Client: The target is Rap1 GTPase-GDP dissociation stimulator 1: MDNLSDTLKKLKITAADRTEGSLEGCLDCLLQALAQNNAETSEKIQGSGILQLFANLLTPQASCTAKVADIIAEVAKNEFMRIPCVDAGLISPLVQLLNSKDQEVLLQTGRALGNICYDSRKYQDIGDTFTTFKEL

The starting nanobody, numbered sequentially, is: QVQLVESGGGLVQAGGSLRLSCAASGSISNFLLIGWYRQAPGKQRELVAAIISSGIIFYADSVKGRFTLSRDNAKNTVYLQMNSLKPEDTAVYYCNVLMRGAYWGQGTQVTVSS

Co-folded model of the target and the binder:
Amino acid sequence: MDNLSDTLKKLKITAADRTEGSLEGCLDCLLQALAQNNAETSEKIQGSGILQLFANLLTPQASCTAKVADIIAEVAKNEFMRIPCVDAGLISPLVQLLNSKDQEVLLQTGRALGNICYDSRKYQDIGDTFTTFKEL
Amino acid sequence: QVQLVESGGGLVQAGGSLRLSCAASGSISNFLLIGWYRQAPGKQRELVAAIISSGIIFYADSVKGRFTLSRDNAKNTVYLQMNSLKPEDTAVYYCNVLMRGAYWGQGTQVTVSS
């Protein structure tokens, strides 16, 4: 069993339990794996089903929000991962994070949205649900 | 280093229009996001409209259809055209450019009288 597969399995459990300390360690491992081999790591992330869990972790209250946004930005450097990120429902929570007062969250959110939406023609045709966000 | 100068704010009657301008001094070609935020008295600062590096523009639900964000790259300037203004739009409006750091203007007051 490779270390990345074990990390992804642990991350699924840790995200469900909402255990912040264990979650942070798994996220750091993913960032490191993406830095070493983005294409391979991105494919394993897609195959694991973890992208949908990231949508739930992108909240202004969570301490790991900036790391989750950073991982998404790194995954979305791979053009084949951009539609999977959209299908996982990541755009709406990322857009809401543009109201964050945490400068690191704002930075990583901007990176993630820019990379996911790199080919703007696809998203200009999808409709208003991706380009509108709720006010507080 | 980038400096941002907002202009175009003022007092306007409900139903009126204003155009805000944000002139950047320095290169913003590598921006992640350029946008307009606003802060009304006693409220948190909120995003009004933003363009991301891909060219997609996001609008707050309350301003969609009334506000239009645009850019003039030759002038290094970002605009917010505000039509059908309501008293609820009264706020200080801030220009923001996000790159490796966040750059903010000093704000321009928009006051919409009923």

Consultant: All structures and binding effects here are computational predictions, not experimental measurements.

Client: Could L98F, in CDR3, cost the binder some of its grip on the target?

Consultant: Yes, the predicted grip loosens sharply. The binder's Leu98 rests against the target's Leu106 and Leu107, whereas with phenylalanine no reliable binding arrangement emerges. The rigid ring may fit this hydrophobic patch poorly.

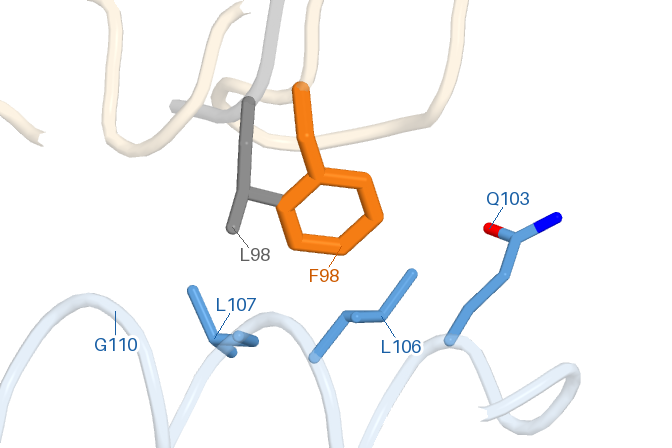
L98F near the target's Leu106 and Leu107, with the old side chain gray, the new one orange and target residues blue. Dashes in these pictures mark polar contacts in a single prediction; a bond that most other predictions lack is treated as absent in the text.

Client: Is the S54L variant, in CDR2, predicted to strengthen or weaken binding?

Consultant: To weaken it. The binder's Ser54 hydrogen-bonds to the backbone of the target's Cys117 and lies against Cys117 and Tyr118. Leucine keeps only the Tyr118 contact, and the binder shifts. Losing the hydroxyl probably costs a useful anchor.

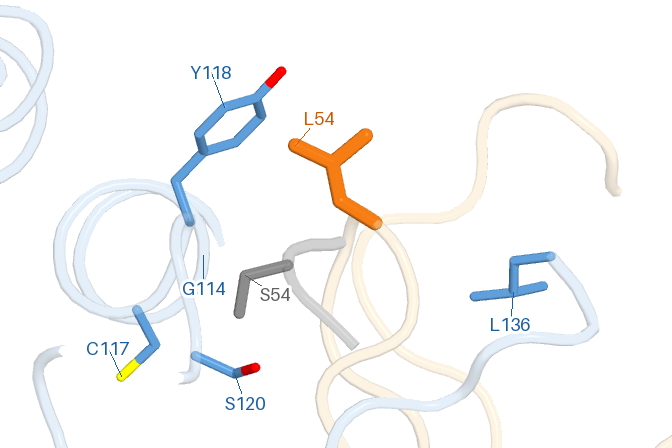
S54L beside the target's Cys117 and Tyr118.

Client: Does L33W, in CDR1, compromise recognition of the target?

Consultant: Yes, predicted recognition suffers badly. The binder's Leu33 meets the target's own Leu98, and tryptophan leaves the complex without a dependable pose. Its large ring system may disrupt a close fit between the leucines.

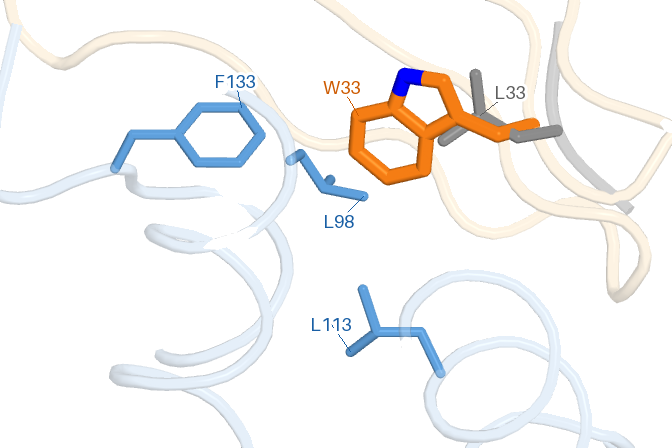
L33W near the target's Leu98, Leu113 and Phe133.

Client: What happens to affinity when F58W is introduced into CDR2?

Consultant: Predicted affinity falls. The binder's Phe58 sits among the target's Val95, Phe130, Thr131 and Phe133. Tryptophan keeps Val95 and Phe130 and reaches Thr129, but loses Thr131 and Phe133 as the binder moves. Extra bulk seems unhelpful here.

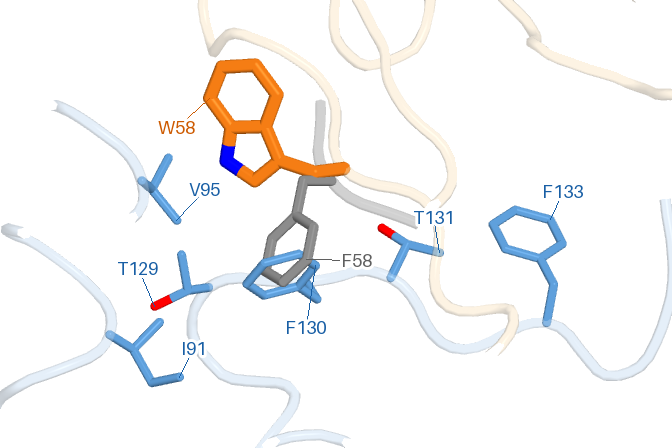
F58W among the target's Val95, Thr129, Phe130 and Phe133.

Client: Is F58R together with Y59R expected to increase affinity?

Consultant: No; a large decrease is expected, with no trustworthy pose. Originally the binder's Phe58 occupies a largely hydrophobic patch, while Tyr59 makes backbone hydrogen bonds with the target's Thr131 and Phe133. Burying a charge at 58 could be costly, though the mutations cannot be judged separately.

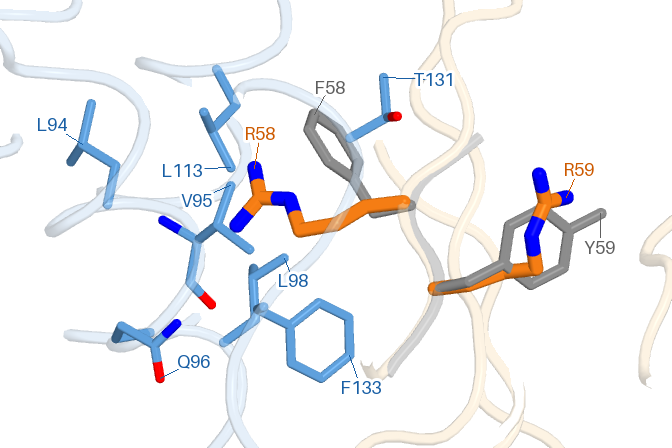
F58R and Y59R, laid onto the earlier pose, near the target's Val95, Thr131 and Phe133.

Client: Choose one label for I56N with F58A: beneficial, detrimental, or neutral.

Consultant: Strongly detrimental, by prediction. The binder's Ile56 normally leans on the target's Cys117, Ser120 and Tyr123, but this variant finds no convincing placement. Making 56 polar while removing the ring at 58 probably strips too much hydrophobic surface from CDR2.

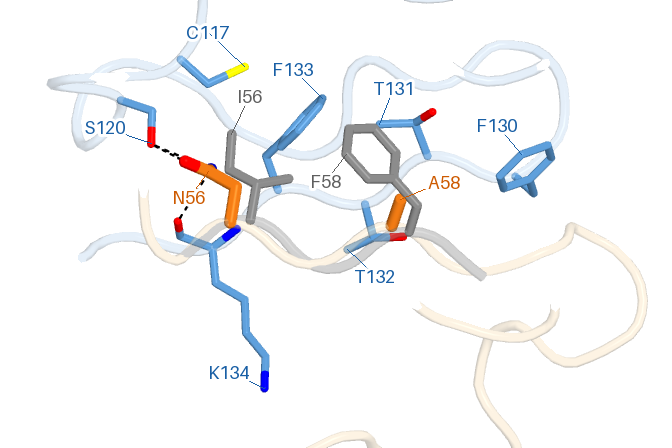
I56N and F58A near the target's Cys117, Ser120, Phe130 and Phe133.

Client: Could I57V with Y59D loosen the binder's grip?

Consultant: No, the predicted grip stays about the same. The binder's Ile57 only grazes the target's Thr131, and valine makes no lasting contact. Asp59 gives up the backbone hydrogen bonds and just brushes the target's Thr132 and Phe133, suggesting those bonds are dispensable. The starting design remains the running best.

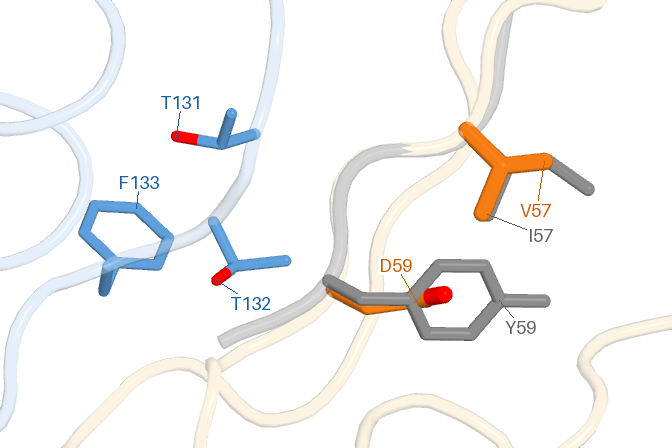
I57V and Y59D beside the target's Thr131, Thr132 and Phe133.

Client: Is the variant with S54G and L98A predicted to strengthen or weaken binding?

Consultant: To weaken it greatly. The binder's Gly54 loses serine's hold on the target's Cys117 and Tyr118. Its Ala98 merely skims the target's Gln103 and Leu107, where leucine covered Leu106 and Leu107. The binder shifts, and new contacts elsewhere apparently cannot compensate. Either mutation could be responsible.

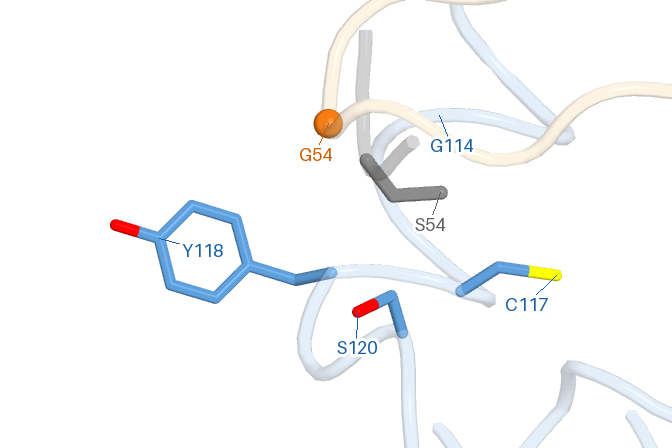
S54G beside the target's Cys117 and Tyr118.

Client: Does Y59W compromise recognition?

Consultant: No, predicted recognition improves, and this becomes the running best. Trp59 loses tyrosine's backbone bonds to the target's Thr131 and Phe133 and has no persistent contact itself. The binder repositions, bringing its Phe58 against the target's Leu113 while its Ser54 stops packing against Cys117. The benefit may be indirect; the contacts do not clearly explain it.

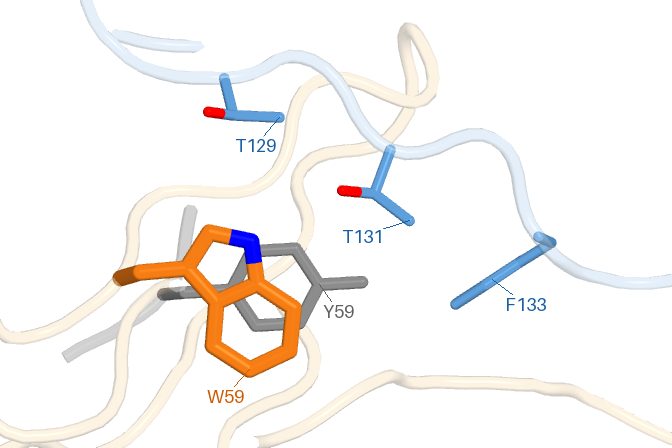
Y59W near the target's Thr129, Thr131 and Phe133.

Client: What happens to affinity when L33V and A50Y are added to that design?

Consultant: Predicted affinity falls steeply. The binder's Leu33 presses on the target's Leu98, and its Ala50, in CDR2, lightly touches the same residue. The variant has no credible pose. Valine may fall short, tyrosine may crowd the spot, or both.

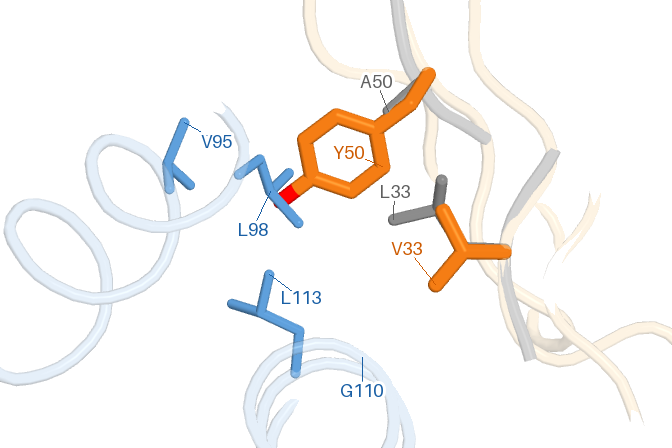
L33V and A50Y, laid onto the earlier pose, around the target's Leu98.

Client: Is L32Y with F58L expected to increase affinity?

Consultant: Yes, an increase is expected, and both join Y59W in the running best. In CDR1, Tyr32 keeps leucine's contact with the target's Arg111 and adds Gly110. Leu58 retains the target's Val95 and trades Leu113 for Phe133. As the pose adjusts, the binder's framework Trp104 hydrogen-bonds to the target's Gln103. A broader ring at 32 and a smaller hydrophobic group at 58 may both help, but neither is tested alone.

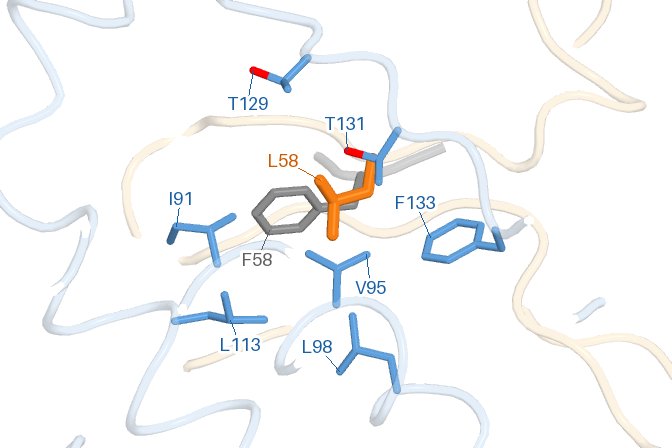
F58L among the target's Val95, Leu113 and Phe133.

Client: Which label fits I56W with L98Q: beneficial, detrimental, or neutral?

Consultant: Detrimental, with a large predicted loss. The binder's Ile56 now contacts the target's Cys117; tryptophan adds Tyr123, Ile126, Gly127 and Phe130, plus a hydrogen bond to the Tyr123 backbone. The binder's Gln98 keeps the target's Leu106 and adds Leu107. These gains do not explain the result, though a polar amide against leucines may be costly.

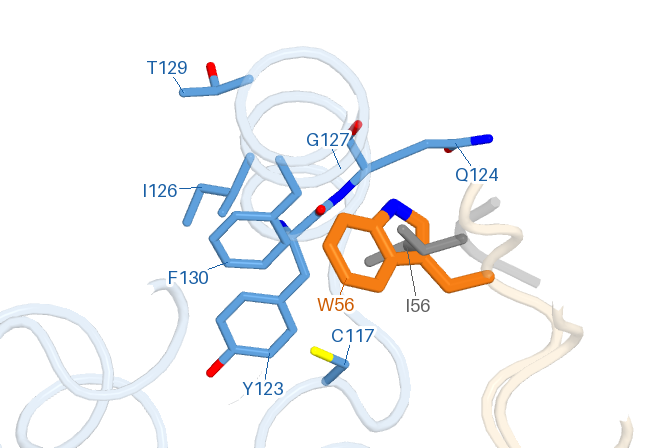
I56W near the target's Cys117, Tyr123, Ile126 and Phe130.

Client: Could I56V with R100Y cost the binder some grip?

Consultant: No, the predicted grip is essentially unchanged, so neither is kept. Val56 exchanges the target's Cys117 for Phe133, suggesting a smaller hydrophobic residue is tolerated. In CDR3, Tyr100 only grazes the target's Leu107, as arginine did.

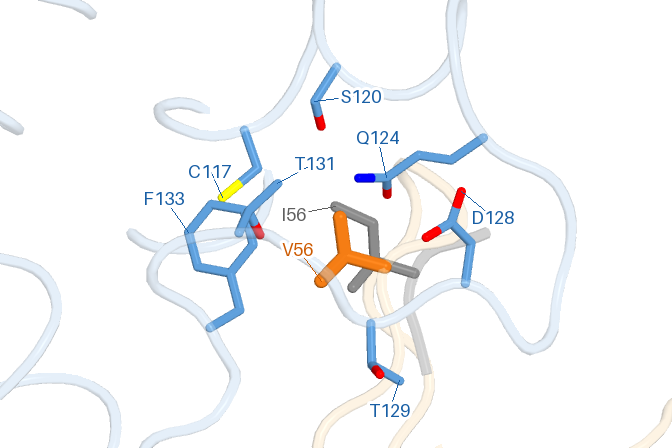
I56V near the target's Cys117 and Phe133.

Client: Is the variant with I52L and S53N predicted to strengthen or weaken binding?

Consultant: To strengthen it, and both CDR2 mutations enter the running best. Leu52 keeps isoleucine's contact with the target's Leu113 and adds Cys117. Asn53 settles against the target's Gly114, which serine hardly reached. Together they seem to fit this helix more closely, although the binder's Ser54 loses packing with Cys117 and its Leu58 leaves Val95.

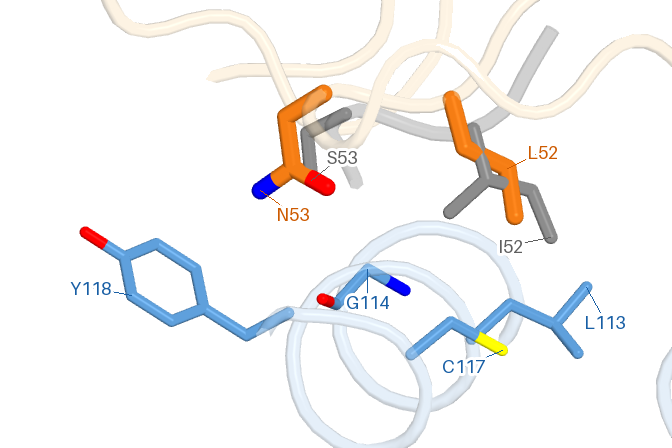
I52L and S53N beside the target's Leu113, Gly114 and Cys117.

Client: Does W59V with M99W compromise recognition?

Consultant: No, predicted recognition is about the same, and the running best stands. Position 59 goes from brushing the target's Phe133 and Lys134 to brushing Thr131, Thr132 and Phe133. In CDR3, Trp99 skims the target's Leu107 just as methionine did. Both positions appear peripheral.

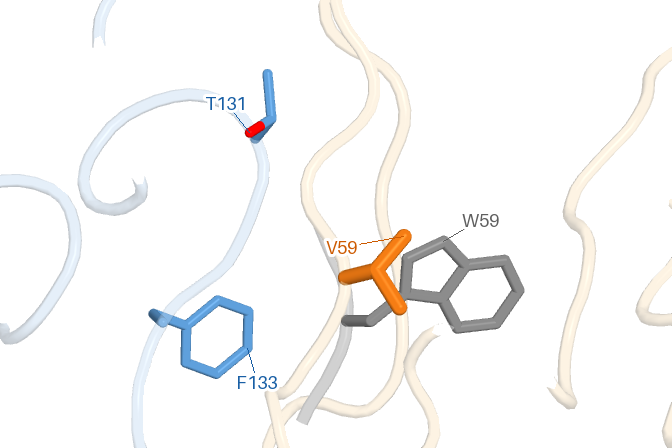
W59V near the target's Thr131 and Phe133.

Client: What happens to affinity when L33H is introduced?

Consultant: Predicted affinity drops sharply. Histidine still meets the target's Leu98, so lost contact is not the explanation. Its polar ring is probably a poorer partner than leucine for that hydrophobic side chain.

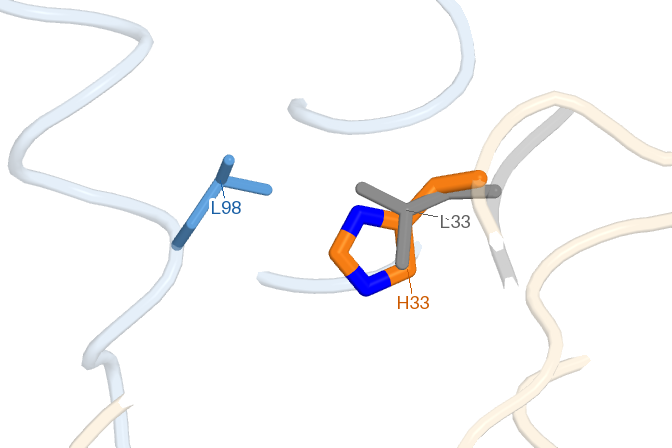
L33H against the target's Leu98.

Client: Which design is best overall?

Consultant: The one carrying L32Y, I52L, S53N, F58L and Y59W. It is predicted to bind far better than the start, with a confidently modelled interface: QVQLVESGGGLVQAGGSLRLSCAASGSISNFYLIGWYRQAPGKQRELVAAILNSGIILWADSVKGRFTLSRDNAKNTVYLQMNSLKPEDTAVYYCNVLMRGAYWGQGTQVTVSS

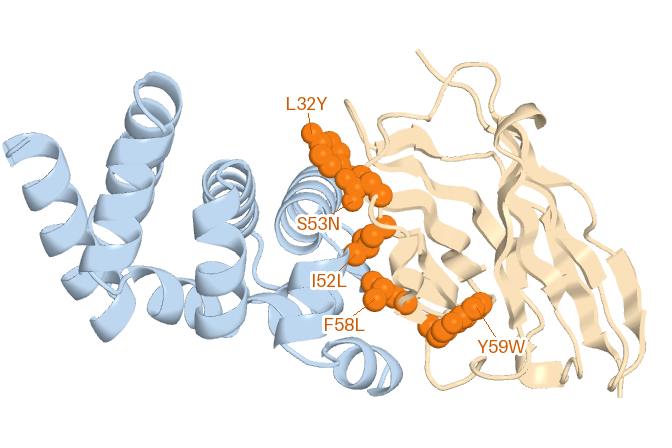
The whole final complex, with the target pale blue, the binder pale orange and side chains that differ from the start as orange spheres.

Client: What does this target want from a binder?

Consultant: The predictions favor moderately sized hydrophobic side chains at the center: binder Leu33 against target Leu98, binder Leu98 against Leu106 and Leu107, Leu52 against Leu113 and Cys117, Ile56 against Cys117 and Phe130, and Leu58 against Phe130 and Phe133.

Around these, they favor Ser54 bonding to the target's Cys117 backbone, Asn53 against Gly114, and Tyr32 over Gly110 and Arg111, though the gains at 32, 52, 53 and 58 come from paired mutations. The framework contributes hydrogen bonds, unchallenged by any mutation, from Tyr37, Leu47 and Trp104 to the target's Leu98, Asn99 and Gln103, respectively. Binder positions 57, 59, 99 and 100 look more permissive, although tryptophan improves on tyrosine at 59.

The predictions argue against replacing the binder's Leu33, Ser54 or Leu98, enlarging 58 to tryptophan and, less certainly, putting polar or charged groups at 56 or 58. Additional contacts alone do not guarantee better predicted binding.